The target was mitochondrial 2-methoxy-6-polyprenyl-1,4-benzoquinol methylase, an enzyme of coenzyme Q biosynthesis. Its binding site covered the edge of a beta sheet, along with neighbouring loops and helices.

Target sequence: MFDYVNEVKKTRDRYNRLALLYDLDDVLWLGSKQYSRKKLIKETNLPDSGLVLDLTTGTGRNAGLLARWVKNGAVIGIDISRNVLKVNRFRNDRYKNLQRVQGMVQQLPFTDETFDAVFCTCGMDTIDRPEIAFSEAVRVVKKNGTISLLHLKSDKGPLDVCNFLSRFYAWVWRAEGADLLPHVQQHKVEIPVYKNLHIAEAIIARKTG

Starting 65-residue minibinder: GQYRVGDVYIALSDNEDEPIAFLTYRGRLFIIKGVSAEEVAERVKSMNPDEIEEYLERLAEESKR

Predicted starting complex, target first:
């Protein structure tokens, strides 16, 4: 426990220093991340009300979309990095139904079965022990609530050796990709949506028990 | 920033200039402004569990002023 808490603190400090590069990264991907986020939200079939948690909310790209979507509900974004949360507040100050919390996603500061939905976009591949973060998402989501994930996948073909920029990108973000499906299947969830997007994985899980 | 008193979880917003407390209890969320999280934690420690939800409801309503 103490060892991974220290690694989470190191990740916080790195992302505090790199907050500007998060937005530059989005420009480099030509908005494809934001398109994928919009699609994930749509496929989750959220009502326009309810309480939604955005894990690793970062600079607020997904949190803003969620706040607009659940206009009769509320969104809480959580991230370990205070600096990215400052950008989030600036970007999203127009959304009165969006609030931010600094905290560890491996130890969520919320009681069981509080949220109608939990999202984690472009975050599970950047944190230590994403399986623990998923277990916490299952804990805090209501029965029949959804957990919607989108992150880089580690599954690369033999021709990826020519993708030096891809490896440099992974080194900068310490993002070697993630494969969450085996961990998701260990919980009392059904998985109405699973997509292998080649460089990314999208999962929508629904809590059954 | 984060406190737990029995079954009440308390998280603080990132905004130090205008702090907001997020309290969750028995699957409900209470958003409380203008009150120290430490003060709320102290009050909840001394309360009967049956009184906690009503107290949090009152604080959240007062925060809307």
């Amino acid at each position: 426990m103490f060892d991974y808490v220290n690694e989470v603190k190191k990740t916080r400090d790195r992302y505090n220093r790199l907050a500007l590069l998060y937005d530059l990264d989005d420009v480099l991907w030509l908005g494809s991340k934001q398109y994928s986020r919009k699609k994930l939200i749509k496929e989750t079939n959220l009502p326009d009300s309810g309480l939604v948690l955005d894990l690793t909310t970062g600079t607020g790209r997904n949190a803003g979309l969620l706040a607009r979507w659940v206009k009769n509900g509320a969104v809480i974004g959580i991230d370990i990095s205070r600096n990215v949360l400052k950008v989030n507040r600036f970007r999203n100050d127009r959304y009165k139904n969006l609030q931010r919390v600094q905290g560890m996603v491996q130890q969520l500061p919320f009681t069981d079965e509080t949220f109608d939905a939990v999202f984690c976009t472009c975050g599970m591949d950047t944190i230590d022990r994403p399986e623990i973060a998923f277990s916490e998402a299952v804990r805090v989501v209501k029965k029949n609530g959804t957990i919607s994930l989108l992150h880089l996948k580690s599954d690369k073909g033999p021709l990826d050796v020519c993708n030096f920029l891809s490896r440099f990108y992974a080194w900068v973000w310490r993002a070697e990709g993630a494969d969450l499906l085996p961990h998701v299947q260990q919980h009392k969830v059904e998985i109405p949506v699973y997509k292998n997007l080649h460089i990314a994985e999208a999962i929508i899980a629904r809590k059954t028990g | 920033g984060q406190y737990r008193v029995g079954d009440v979880y308390i998280a603080l917003s990132d905004n130090e200039d205008e702090p907001i407390a997020f309290l969750t209890y028995r699957g409900r969320l209470f958003i409380i402004k203008g009150v120290s999280a430490e003060e709320v934690a102290e009050r909840v420690k001394s309360m009967n569990p049956d009184e906690i939800e009503e107290y949090l409801e009152r604080l959240a309503e007062e925060s809307k002023r």

The target's strands contributed L51, I76 and Q99 to Q102, a loop contributed L108 to T114, and R82 and R89 lay on a helical flank. All structures and binding outcomes here came from computation, not experiment. Each variant carried one binder substitution, made on the incumbent (the best design so far) and compared with it.

D7->Q removed the charge from a binder loop residue that grazed target T111. Against the incumbent, it likely tied on predicted binding. The glutamine stayed just as peripheral, and D7 was kept.

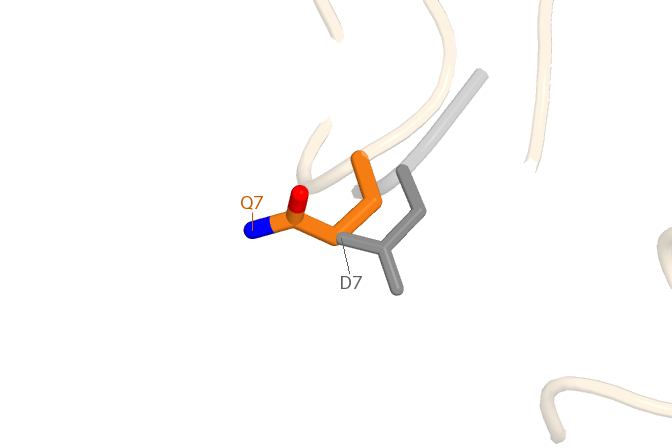
Close-up of D7->Q, with the old side chain gray and the new one orange; target residues, blue in close-ups, are too distant to appear here. Throughout, dashed lines are the polar contacts of just the one model drawn; the discussion ignores those that don't recur across predictions.

S13->D put an acid in a binder loop, where serine had slight contact with target R100. Affinity was predicted to fall, and the variant could not be placed reliably on the target. A further negative charge beside binder D14 may have been unfavorable, despite the nearby arginine.

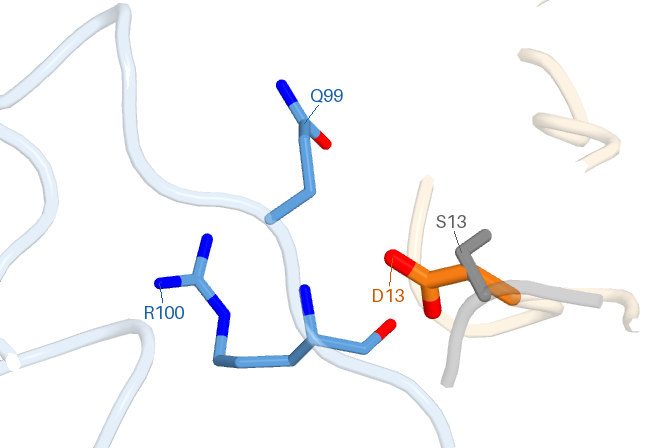
S13->D with target Q99 and R100.

L12->W enlarged a residue on the binder's second strand that lay at the fringe of target R100, V101 and Q102. The computed affinity trailed the incumbent's. No dependable binding arrangement emerged, perhaps because the bulky indole was hard to accommodate.

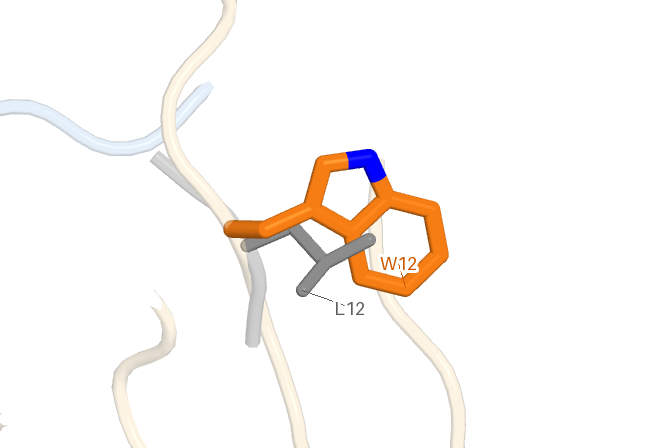
Close-up of L12->W.

Y9->V shortened a second-strand side chain that rested on target P109, F110 and T111. Modelled binding remained comparable. Valine kept P109 and T111 but lost F110. Binder Q2 and D14 also lost their hydrogen bonds to the target backbone, and binder A11 left target V101. The contacts did not explain why these losses cost so little, and Y9 stayed.

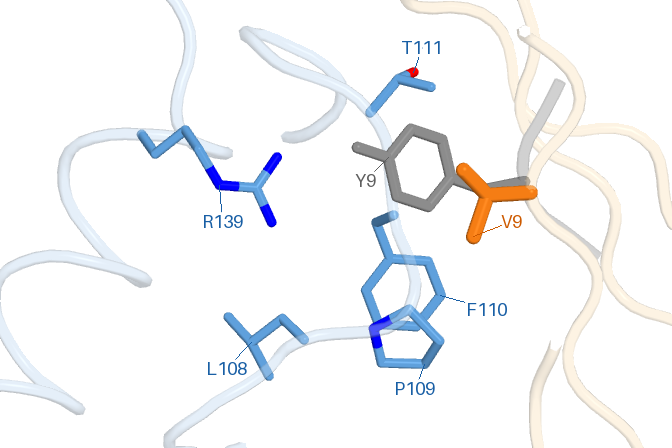
Y9->V with target L108, P109, F110, T111 and R139.

Y25->F took the hydroxyl from a third-strand tyrosine that only brushed target T111. The variant was expected to bind about as tightly as the incumbent. Phenylalanine made the same marginal contact, suggesting that the hydroxyl mattered little, and it was not adopted.

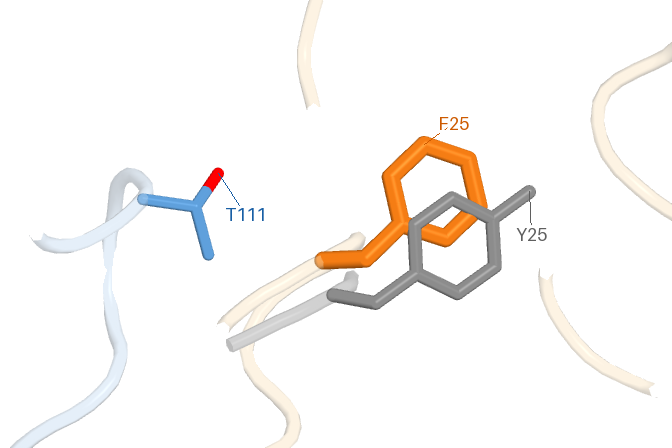
Y25->F with target T111.

L12->E placed an acid at the second-strand position where leucine skirted target R100, V101 and Q102. It won on predicted binding by a wide margin and became the incumbent. Glutamate itself still made little contact, but the backbone of binder D14 gained a hydrogen bond to target R82. Unlike leucine or tryptophan, it may have offered longer-range attraction to this arginine-rich surface. The earlier result with aspartate at position 13 suggested that placement of the charge mattered.

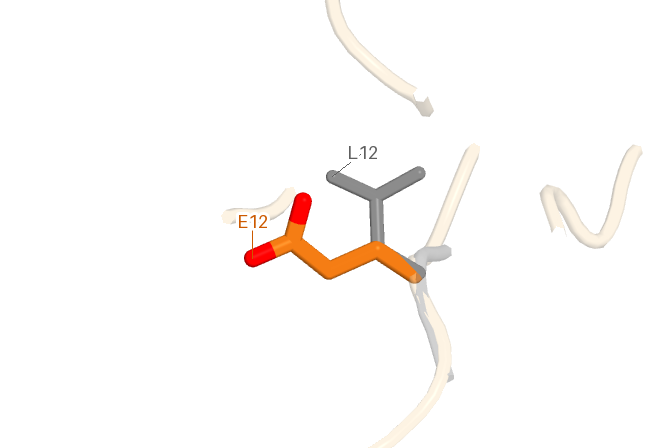
Close-up of L12->E.

I31->N introduced a polar residue on the binder's fourth strand, where isoleucine lightly touched target Q99. Affinity was predicted to fall sharply, and the model gave no trustworthy complex. Asparagine is less hydrophobic and a poorer strand former, so it may have unsettled the sheet that presented the binding face.

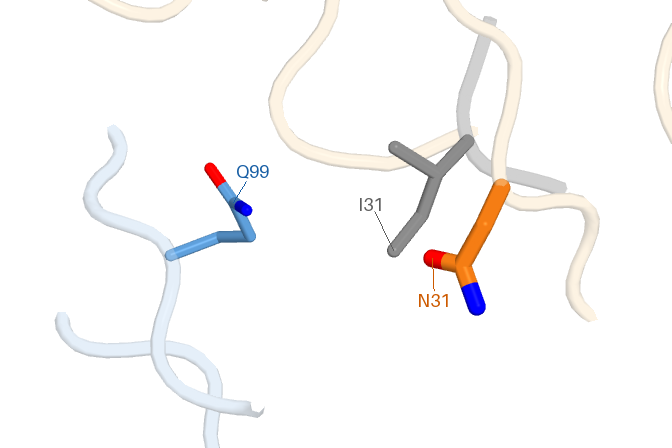
I31->N laid onto the earlier design's pose, with target Q99.

F22->V removed a third-strand ring that lay against target I76, Q99 and V101. The computed affinity exceeded the incumbent's, and the substitution was carried forward. Valine kept all three partners, while binder S13 now packed against target Q99 and hydrogen bonded to it and to the R100 backbone. Binder D14 gave up its hydrogen bond to target R82, its packing with L85 and its salt bridge with R100. The smaller, strand-favoring side chain probably let the binder settle differently against the target's sheet.

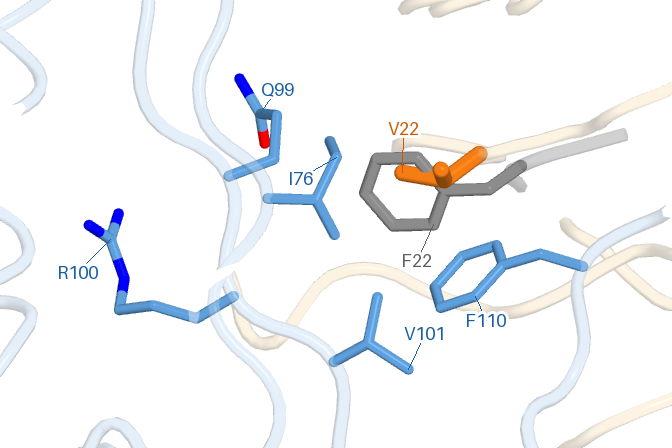
F22->V with target I76, Q99, R100, V101 and F110.

I20->V trimmed a third-strand residue that leaned on target Q99. Binding remained comparable in the prediction, so I20 stayed. Valine scarcely reached Q99, and target R89 exchanged a salt bridge with binder E16 for a hydrogen bond with binder N15. Binder D14 also stopped packing against target R100. These shifts may have roughly cancelled.

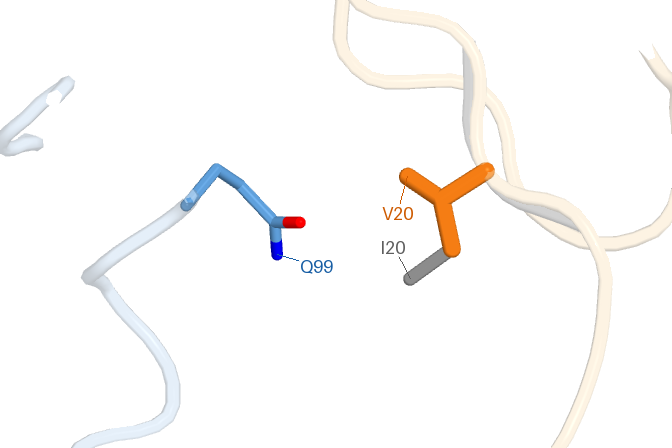
I20->V with target Q99.

R4->K swapped basic residues at a first-strand position with no persistent target contact. The variant was expected to bind about as well as the incumbent. Lysine preserved the charge and likewise found no steady partner, and R4 was retained.

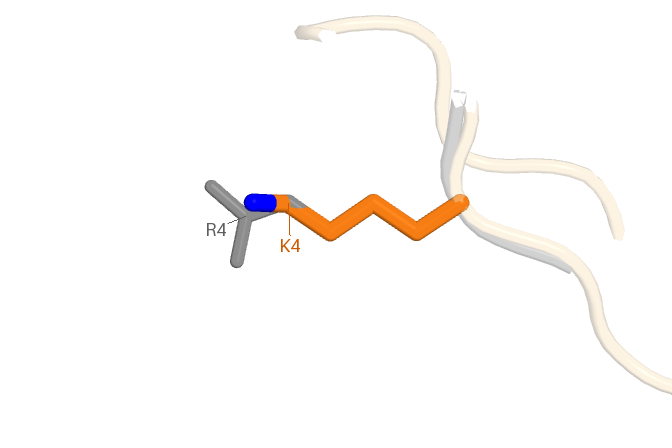
Close-up of R4->K.

Y25->F was tried again, now alongside binder E12 and V22, with the tyrosine still at the edge of target T111. The prediction was a likely tie. Phenylalanine again only grazed T111, and the incumbent stood.

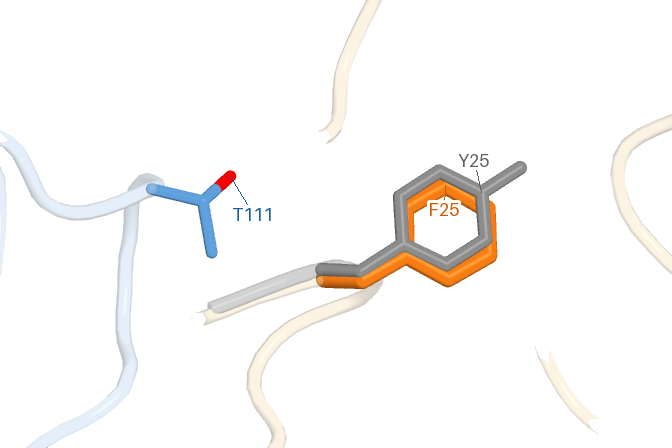
Y25->F beside target T111.

S13->A removed the hydroxyl from the loop serine that packed against target Q99 and hydrogen bonded to it and to the R100 backbone. Affinity was predicted to rise, and this variant became the incumbent. Alanine made only glancing contact with target Q99, R100 and V101, so the contacts did not explain the gain. Given the loss with aspartate, a polar group here may have cost more in shedding water than its hydrogen bonds repaid.

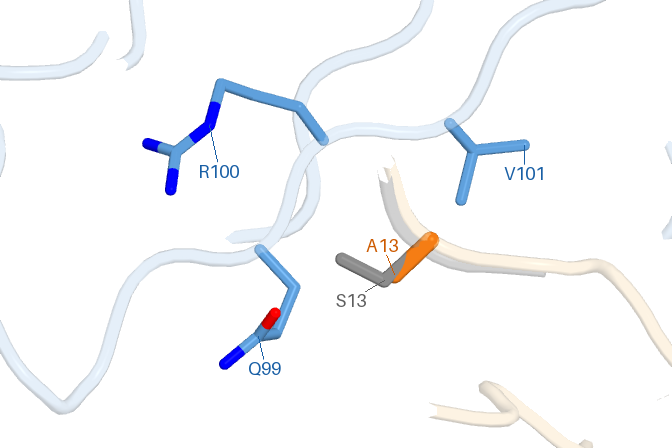
S13->A with target Q99, R100 and V101.

A11->V enlarged a second-strand residue nestled against target V101 and P109. The computed affinity roughly equalled the incumbent's. Valine met the same two residues, apparently fitting without adding anything useful, and A11 was kept.

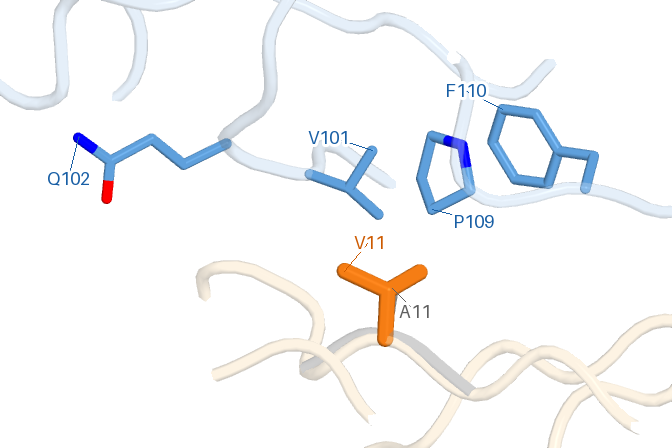
A11->V with target V101, Q102, P109 and F110.

N15->D added a charge to a binder loop residue that just reached target R89. Modelled binding deteriorated. Aspartate remained at the margin of R89 and formed no salt bridge. Lying between binder D14 and E16, it may mainly have added repulsion within an already acidic loop.

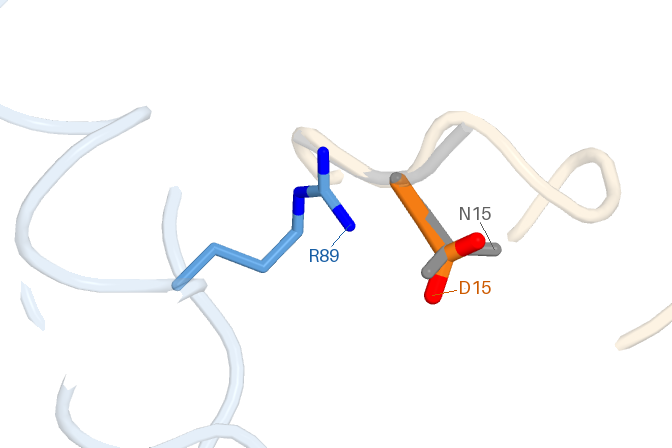
N15->D with target R89.

L23->V altered a third-strand residue that made no lasting contact with the target. The variant was expected to bind more tightly and took over as the incumbent. Valine made no lasting contact either, so the benefit was presumably indirect. Its preference for strands may have steadied binder V22 and T24, which both faced the target.

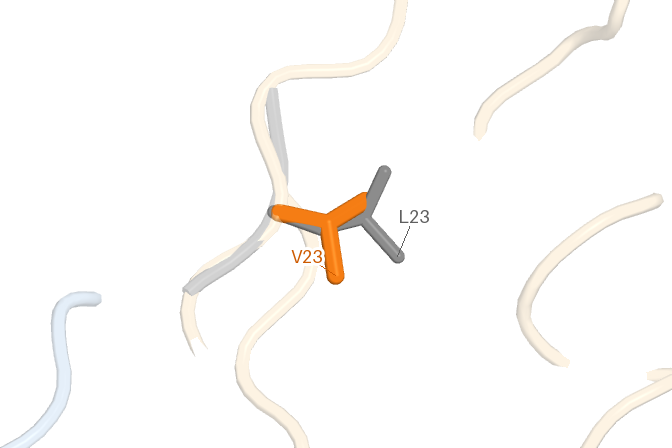
Close-up of L23->V.

R26->V replaced a binder loop arginine that skimmed target T111. It likely tied with the incumbent on computed binding. Valine touched T111 just as lightly, suggesting that neither charge nor length mattered much here, and R26 stayed.

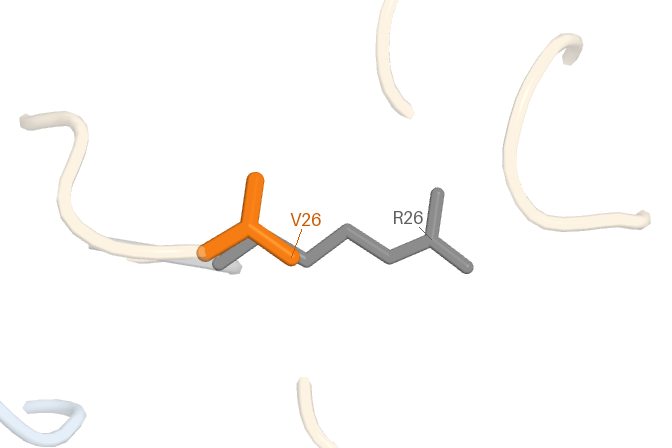
Close-up of R26->V.

Y9->I put a branched aliphatic side chain where the second-strand tyrosine covered target P109, F110 and T111. Affinity was predicted to hold steady. Isoleucine retained all three contacts, and the backbone of binder G27 gained a hydrogen bond to target T111. As with valine, the aromatic ring seemed dispensable, but Y9 remained in the incumbent.

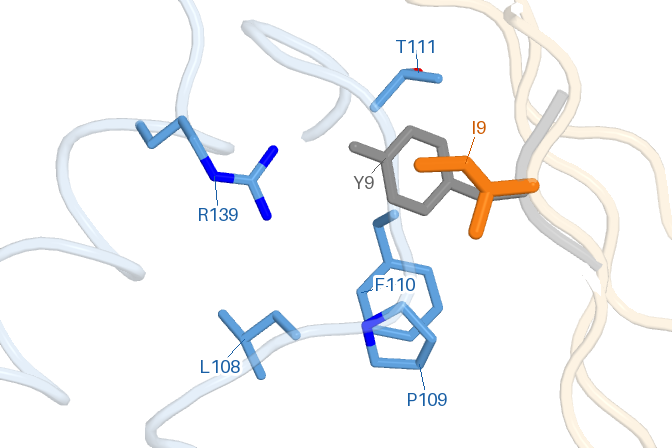
Y9->I with target L108, P109, F110, T111 and R139.

G27->L added a side chain to a binder loop glycine that ran loosely alongside target T111 to T114. The modelled affinity trailed the incumbent's. Leucine packed against target E113, and binder L29 gained contact with target F115. Glycine may have allowed a turn that leucine strained, and the charged E113 was probably a poor partner for a hydrophobic group.

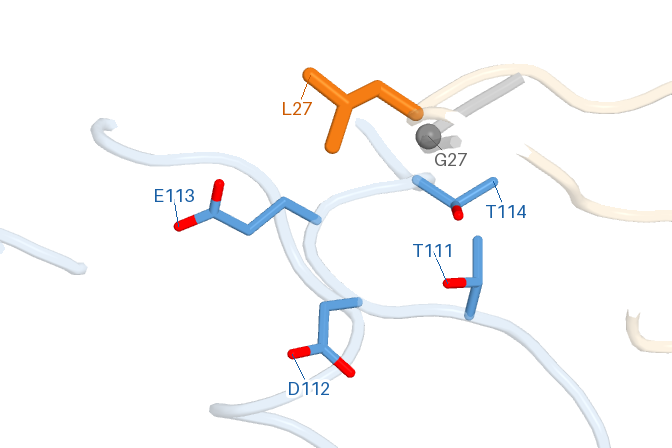
G27->L with target T111, D112, E113 and T114.

The best design overall combined L12->E, S13->A, F22->V and L23->V. It was predicted to bind far better than the start, and its interface was modelled with confidence.

Final sequence: GQYRVGDVYIAEADNEDEPIAVVTYRGRLFIIKGVSAEEVAERVKSMNPDEIEEYLERLAEESKR

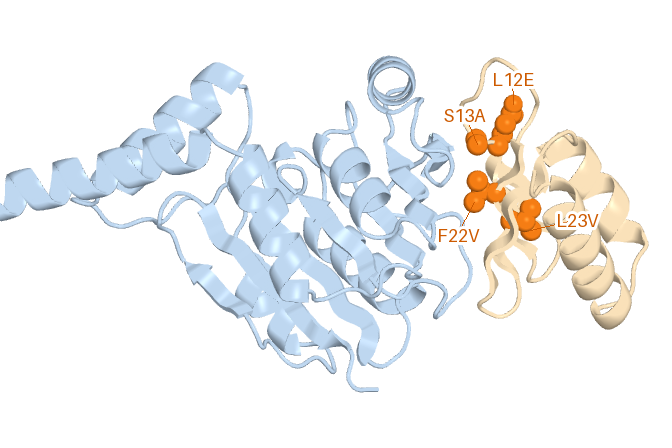
The whole final complex, with the target pale blue, the binder pale orange and the side chains that differ from the start as orange spheres.

Overall, the predictions favored a binder sheet that presented mostly hydrophobic side chains to the target. Binder A11 and V22 covered target V101, with A11 also meeting P109 and V22 meeting I76. Binder L29 lay on target L51 and I76, while binder I20 and I31 met target Q99. Binder Y9 and T24 held the target loop around F110 and T111. Position 22 did better with valine than phenylalanine, position 9 accepted tyrosine, valine or isoleucine, and position 11 accepted alanine or valine. Polar anchors completed the interface: binder Q2, D14 and T24 hydrogen bonded to the target backbone, and binder D14 and E16 formed salt bridges with target R89.

Around those contacts, the predictions favored glutamate at binder position 12, alanine at 13, valine at 23 and glycine at 27. They disfavored tryptophan at 12, extra acids at 13 or 15, leucine at 27 and especially asparagine in place of the hydrophobic strand residue at 31.